Biochemist: The target is a GINS subunit domain-containing protein from Thermococci, with this sequence: MFTGKALIAVKVMKPFGDWKSGDIVLVEDWKARELWEAGVVEIVDETDKIIGEIDKVIAEERESEPLTLLPEGLYERAEFYAYYLENYVRLNPRESVDTINVKLTKLANLRKKLRDLKLIRFNKILKAVMLRPNSLELLSRLAPEERRIYLQMSKIRNEWLGDA

The starting design is a 66-residue minibinder: MSELERYLERLDPLERRLLLSFIRFLRSEGVRFTEREAIEGFEAHMNGKSPAESQKAFIRFLERRQ

In silico complex, binder last:
């Protein structure tokens, strides 16, 4: 579910508030979804840019033993574009088969890359739980959803081992 | 009927979806708010400054009230 943690570039297709047709504006992910589904905006497709960001982070994570810092909002932005690509056909039913196939190929690639990134970081989080449970310094390097997982696993580890 | 329910009846379908999505955003930020505060924040968000700037300012206002 979209929680406003990602800003999405949209192209205005119909006047809305102070916006004019043709404007490119940044809006919160929840607002971009509602406006796109209502036909007020088109999404500026930045999927290739997000995939490139993920590829760069994957390369950095593979070359680094400790967790690296993620670009802000990377998971949230990736989630938005997965939603966009997944729902593209429903909102563009007259679109060409070639364009639809391009979107579906992008979706599959985005999902694969995001899964690859999450698995690499999950392995590092598991090691961190074993060696440095409840580390405040490590929490600063984790995405919000990763922090929740790290703290839950640290609690389970401490309960199993009898640590406080 | 609640104040929020009466307000929703006066909105068109797109405005209703936007308000409800705005409320879900507020809940995700973990701040407490009344129905009146949500309505007032939504109207400020929709009628005023840059949406992102207005949203951040409203969250900071609610946080100071906690």

Which part of the target are we looking at?

Structural biologist: The site spans helical residues Trp30, Lys31, Arg33, Glu34, Leu35 and Ala38, strand residues Leu7 and Leu26 to Glu28, and loop residues Met1 to Lys5, Phe16 and Val40. All structures and binding effects here are computed, not measured. Each variant is compared with the baseline, the best design up to that point.

Biochemist: What does F25S do, in the binder's second helix?

Structural biologist: The starting design has no reliable placement on the target, so Phe25 has no contacts to describe. Predicted binding is greatly improved, and this becomes the baseline. Ser25 sits against target Thr3 and Trp30. A small side chain probably lets the helix approach where a phenyl ring would crowd it.

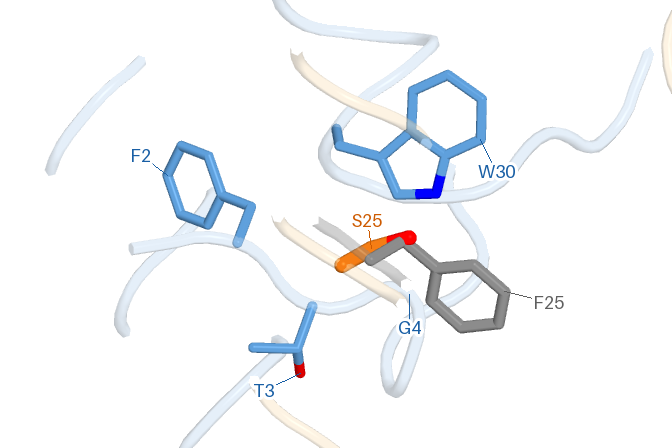
F25S beside target Phe2, Thr3, Gly4 and Trp30, with the old side chain gray, the new one orange and target residues blue. The close-ups each come from a single predicted structure, whose polar contacts are dashed; the discussion ignores those that don't recur across predictions.

Biochemist: What about L18F, F22M, K49N and R65V together?

Structural biologist: Binder Leu18 lies against target Phe16, Lys31, Glu34 and Leu35, and Phe22 against target Trp30. Lys49 grazes target Asp18, while Arg65 makes no lasting contact. The set is expected to hurt badly, leaving no convincing pose. Reshaping the central hydrophobic side chains is a plausible cause, though no mutation is isolated.

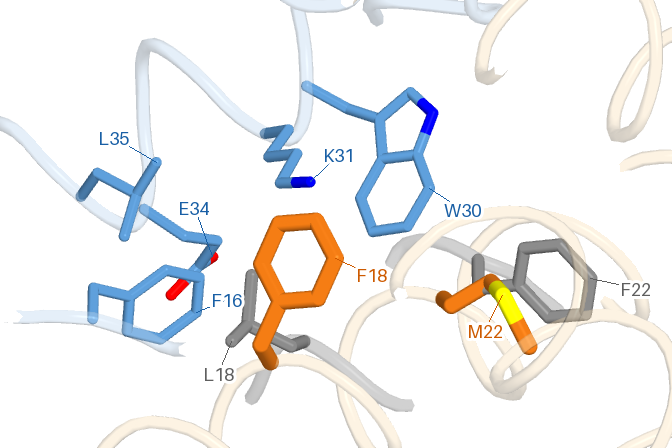
L18F and F22M with target Phe16, Trp30, Lys31, Glu34 and Leu35.

Biochemist: And H45N, in the third helix?

Structural biologist: Binder His45 rests on target Trp30. The mutation is predicted to be beneficial and joins the baseline. Asn45 keeps that contact and hydrogen-bonds to target Glu28 and Lys31, including a backbone-mediated bond with Lys31. Its compact amide can both donate and accept, which likely suits these oppositely charged neighbors. Binder Met46 also shifts from target Phe16 to Trp30.

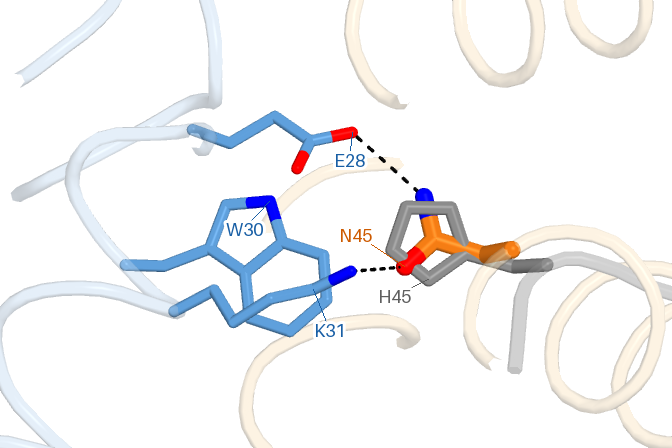
H45N with target Glu28, Trp30 and Lys31.

Biochemist: How does reversing a charge with E29R play out?

Structural biologist: Binder Glu29 only brushes target Thr3 and Lys5. Predicted binding is essentially unchanged, so Glu29 stays. Arg29 hydrogen-bonds to the backbone of target Thr3 and lies along Lys5. Binder Gln55 gains contact with target Glu28, but binder Ser28 leaves Thr3, so gains and losses may cancel.

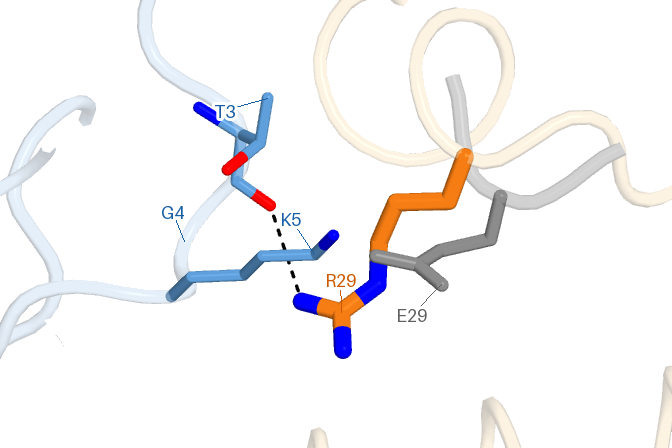
E29R with target Thr3, Gly4 and Lys5.

Biochemist: And the pair I23V and V31L?

Structural biologist: Neither binder Ile23 nor Val31 consistently touches the target. The pair is predicted to be neutral and is not kept. The replacements also stay out of the interface, which probably explains the tolerance, although binder Ser28 loses contact with target Thr3.

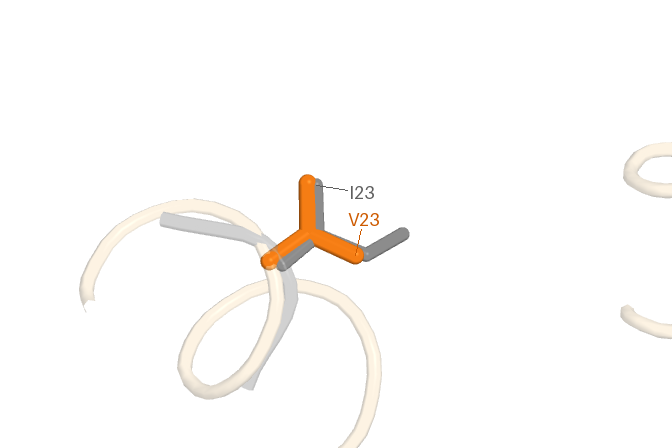
I23V, with no target residue close enough to be drawn.

Biochemist: What happens with L18R?

Structural biologist: Binder Leu18 nestles among target Phe16, Trp30, Lys31, Glu34 and Leu35. Predicted binding is sharply reduced, and the binder has no dependable placement. Although target Glu34 is nearby, arginine would probably force a long, charged side chain into a largely hydrophobic spot beside target Lys31.

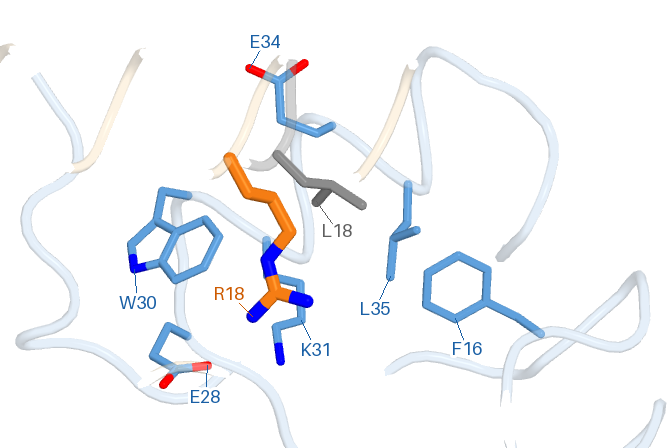
L18R overlaid on the baseline pose, with target Phe16, Trp30, Lys31, Glu34 and Leu35.

Biochemist: How about R17I, F22H, P51Q and Q55A?

Structural biologist: Binder Arg17 forms salt bridges with target Glu34 and Glu37. Phe22 leans on target Trp30, Gln55 hydrogen-bonds to it, and Pro51 meets target Val27. This variant is predicted to be strongly deleterious, and no clear pose emerges. It removes charge pairing and a hydrogen bond while making hydrophobic contacts more polar, any of which could matter.

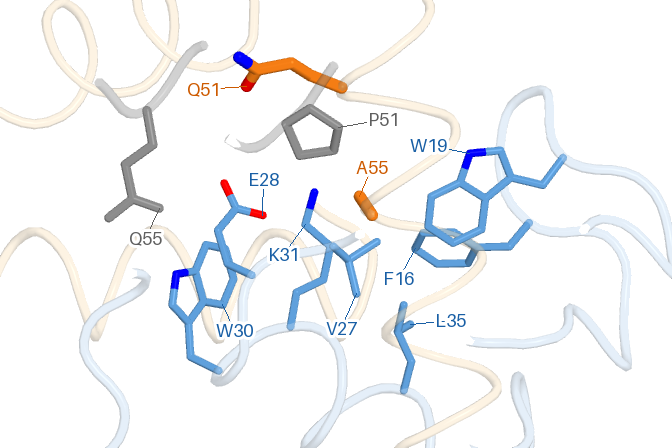
Q55A and P51Q overlaid on the baseline pose, with target Val27, Glu28 and Trp30.

Biochemist: What do L18I and P51L do together?

Structural biologist: Binder Leu18 occupies its pocket by target Phe16 and Leu35, and Pro51 touches target Val27. The pair is expected to hurt substantially. Ile18 retains only target Phe16 and Glu34, and Leu51 just skims target Glu28. Binder Leu14 also loses target Leu35. Isoleucine branches closer to the backbone and may fill the pocket poorly, but P51L could share responsibility.

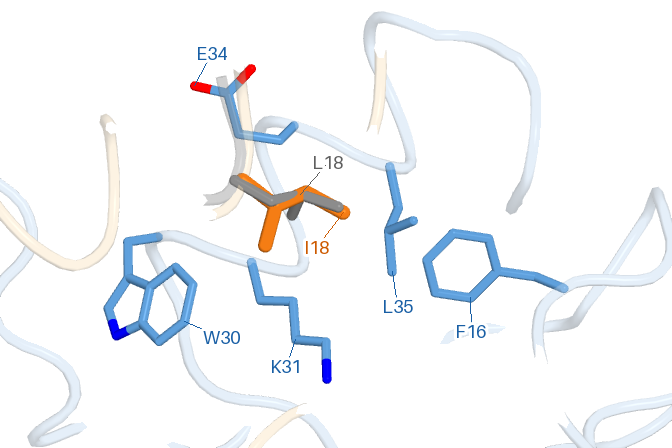
L18I with target Phe16, Trp30, Lys31, Glu34 and Leu35.

Biochemist: And F22I with S28G?

Structural biologist: Binder Phe22 contacts target Trp30, and Ser28 contacts target Thr3. Predicted binding is much reduced, with no trustworthy pose. Isoleucine gives up ring-to-ring packing, and glycine tends to destabilize helices, so either may contribute.

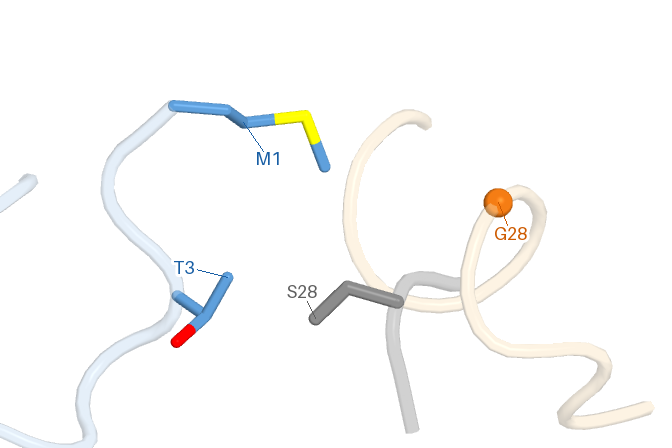
S28G overlaid on the baseline pose, with target Met1 and Thr3.

Biochemist: What about L18M alone?

Structural biologist: It replaces the same binder leucine, between target Phe16, Trp30 and Leu35. Methionine is predicted to be deleterious, though less severely than arginine. Met18 keeps the other pocket contacts but misses target Trp30. Binder Ser25 loses Trp30 too, and Leu14 loses target Leu35. The pocket seems to select for leucine's shape as well as its hydrophobicity.

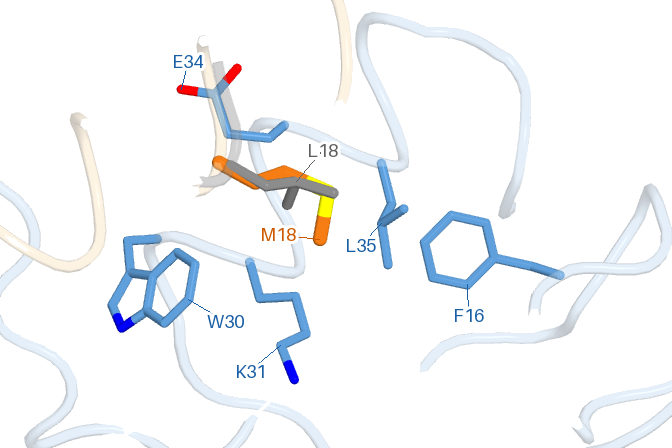
L18M with target Phe16, Trp30, Lys31, Glu34 and Leu35.

Biochemist: How does M46N with P51A fare?

Structural biologist: Binder Met46 covers target Trp30 and Lys31, while Pro51 sits on target Val27. These mutations are expected to hurt considerably. Asn46 hardly reaches Lys31, and Ala51 moves to target Leu26. Binder Gly48 gains a backbone hydrogen bond to target Trp19, but Ala52 loses target Leu7 and Gln55 its bond to Trp30. The binder appears to shift, perhaps because both replacements offer less hydrophobic surface.

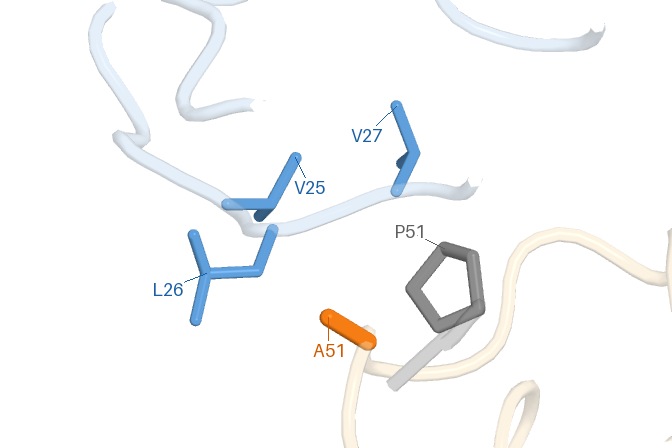
P51A with target Val25, Leu26 and Val27, the earlier binder overlaid on the new pose.

Biochemist: Now take L14P, S28E, E43R and N45Y.

Structural biologist: Binder Leu14 fits against target Phe16, Leu35 and Ala38, and Ser28 against target Thr3. Asn45 hydrogen-bonds to target Glu28 and Lys31, and Glu43 has no persistent partner. Predicted binding is heavily reduced, and the placement becomes uncertain. Proline may distort the second helix and tyrosine may disrupt the hydrogen bonds, but the effects cannot be separated.

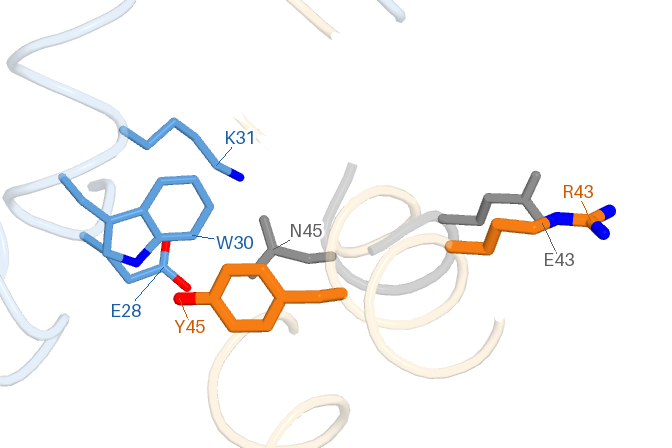
N45Y and E43R overlaid on the baseline pose, with target Glu28, Trp30 and Lys31.

Biochemist: And S21V with M46W?

Structural biologist: Binder Ser21 touches target Trp30 and hydrogen-bonds to Glu34, while Met46 lies over target Trp30 and Lys31. The pair is predicted to be highly deleterious, without a settled pose. Valine lacks the hydroxyl for that bond, and both replacements may add too much bulk around Trp30.

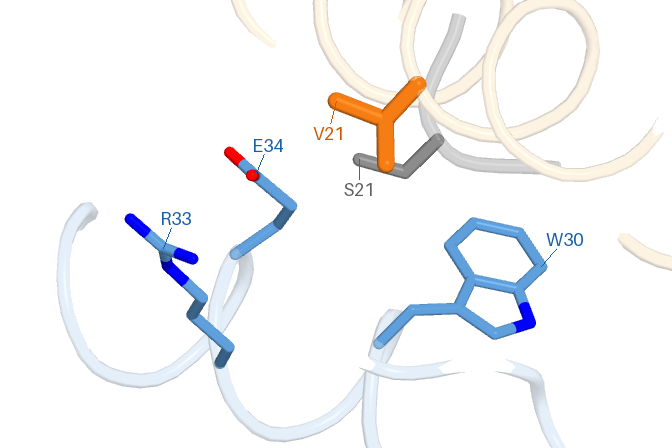
S21V with target Trp30, Arg33 and Glu34.

Biochemist: What about E29R combined with G48S, A52P and S54A?

Structural biologist: Binder Glu29 grazes target Thr3 and Lys5, and Ala52 contacts target Leu7. Gly48 and Ser54 have no regular target partners. The combination is expected to help, and all four mutations enter the baseline. Arg29 again bonds to the Thr3 backbone, Pro52 reaches target Val27 as well as Leu7, and Ser48 and Ala54 stay clear. Binder Ser28 moves to target Met1, Met46 to Phe16, and Gln55 gains target Glu28. Since E29R alone is predicted to be neutral, the gain probably needs something else in the set, perhaps the broader packing of Pro52.

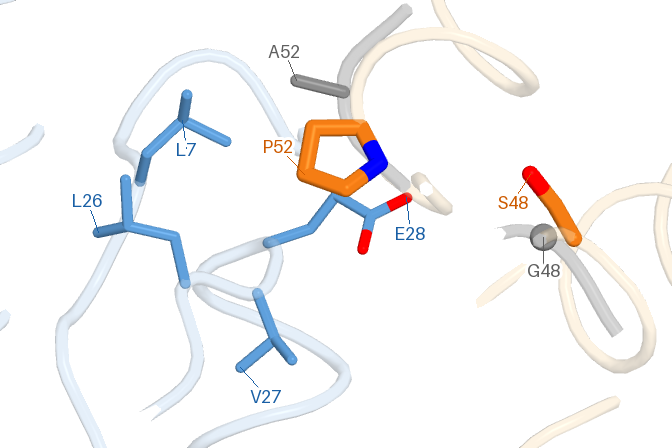
A52P and G48S with target Leu7, Leu26, Val27 and Glu28.

Biochemist: How do R24V and R29K compare?

Structural biologist: Binder Arg24 forms a salt bridge with target Glu34, though close to the like-charged Arg33. Arg29 holds the target's Thr3 backbone and Lys5. Predicted binding is reduced, so both arginines stay. Val24 touches target Met1, and Lys29 only glances off Thr3. Binder Ser25 picks up a bond to the Thr3 backbone, but that apparently fails to offset the lost arginine interactions.

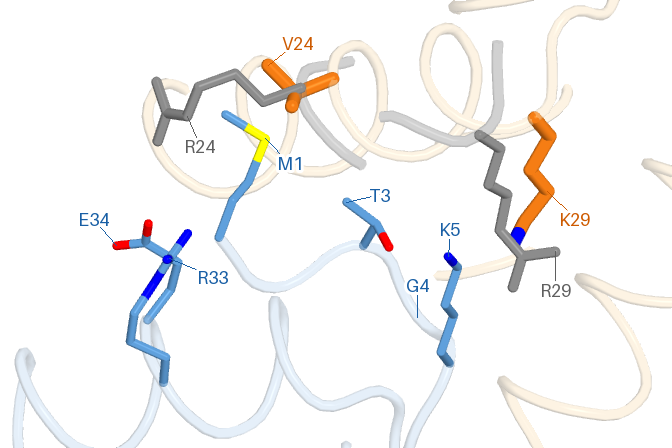
R29K and R24V with target Met1, Thr3, Lys5, Arg33 and Glu34.

Biochemist: And S28A with P52L?

Structural biologist: Binder Ser28 meets target Met1, and Pro52 meets target Leu7 and Val27. Predicted binding is improved, and both are carried forward. Ala28 stays on Met1, while Leu52 spreads across target Leu7, Leu26 and Glu28. Binder Met46 regains target Lys31, although Gln55 loses its hold on Glu28 and Trp30. Alanine's helix preference and leucine's larger hydrophobic surface are both plausible contributors.

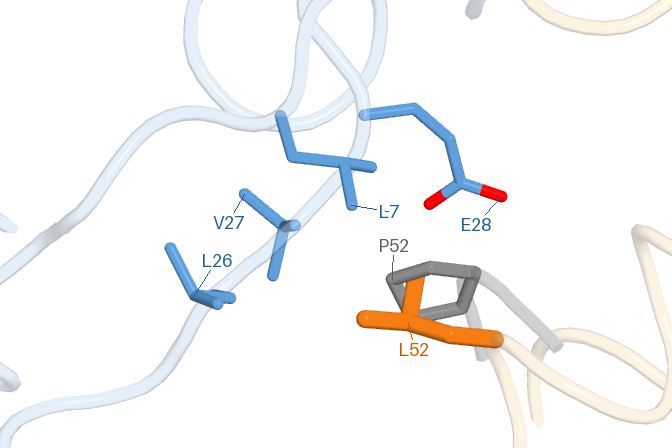
P52L with target Leu7, Leu26, Val27 and Glu28.

Biochemist: What happens with L14F, L18F, F22L and R24L?

Structural biologist: Binder Leu14 and Leu18 share the patch around target Phe16 and Leu35. Phe22 rests on target Trp30, and Arg24 pairs with target Glu34. The set is expected to hurt greatly, and no firm pose remains. The new rings may overfill the patch, while the other mutations remove an aromatic contact and a salt bridge.

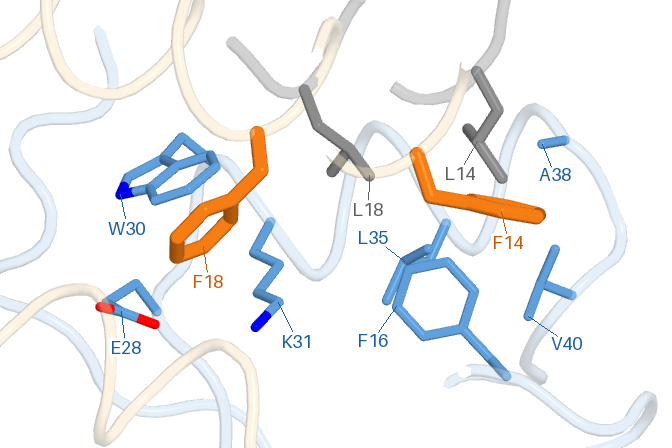
L18F and L14F overlaid on the baseline pose, with target Phe16, Trp30, Leu35, Ala38 and Val40.

Biochemist: And R17Y?

Structural biologist: Binder Arg17 lies against target Glu34 and forms a salt bridge with it. Tyrosine is predicted to be severely deleterious, leaving the binder without a well-defined position. An uncharged, rigid ring cannot reproduce that pairing, which suggests the salt bridge is an important anchor.

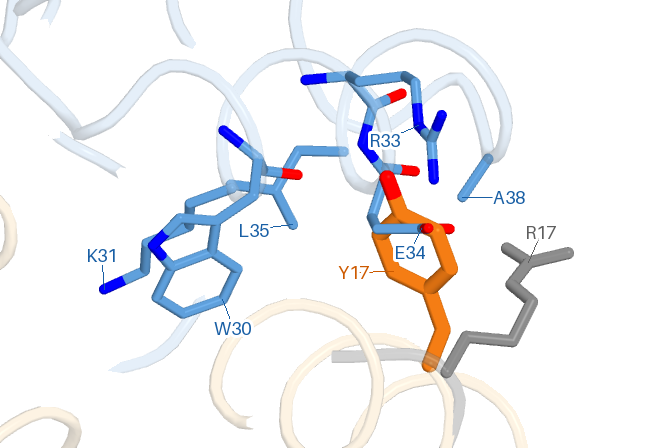
R17Y overlaid on the baseline pose, with target Trp30, Arg33, Glu34 and Ala38.

Biochemist: Which design comes out best overall?

Structural biologist: The one carrying F25S, S28A, E29R, H45N, G48S, A52L and S54A. Its predicted binding is greatly improved over the start, and its modelled interface is confident. Its sequence is: MSELERYLERLDPLERRLLLSFIRSLRARGVRFTEREAIEGFEANMNSKSPLEAQKAFIRFLERRQ

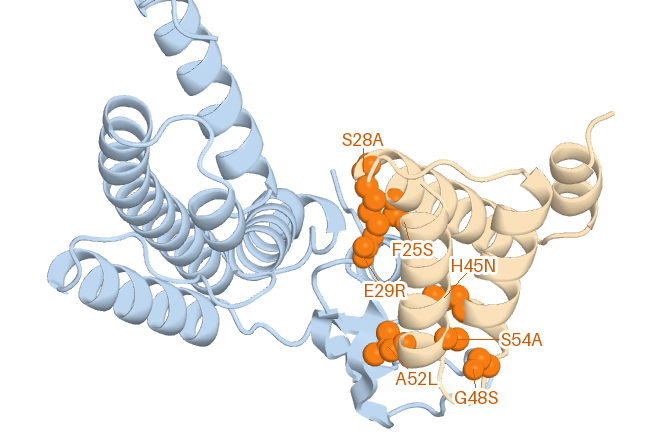
The final complex, with the target pale blue, the binder pale orange and side chains that differ from the start as orange spheres.

Biochemist: So what does this target want from a binder?

Structural biologist: The predictions favor a closely fitted second helix. They support leucine at binder position 18 in the pocket by target Phe16 and Leu35, arginine at 17 against target Glu34, and a small residue such as serine at 25 beside target Thr3 and Trp30. In the third helix, they favor asparagine at 45 for hydrogen bonding to target Glu28 and Lys31.

Other preferences rest on combined mutations and are less certain. Binder Leu14 extends the hydrophobic patch, Phe22 and Met46 pack around target Trp30, and Ser21 and Arg24 give target Glu34 further polar partners. At the edges, Ala28 and Arg29 meet the target's N-terminal loop, and Leu52 covers target Leu7 and Leu26.

The predictions argue against charge or a different shape at binder position 18, a bulky ring at 25, and giving up the arginine at 17. They also suggest caution about replacing Phe22, since every variant that does so loses its pose, though always alongside other mutations.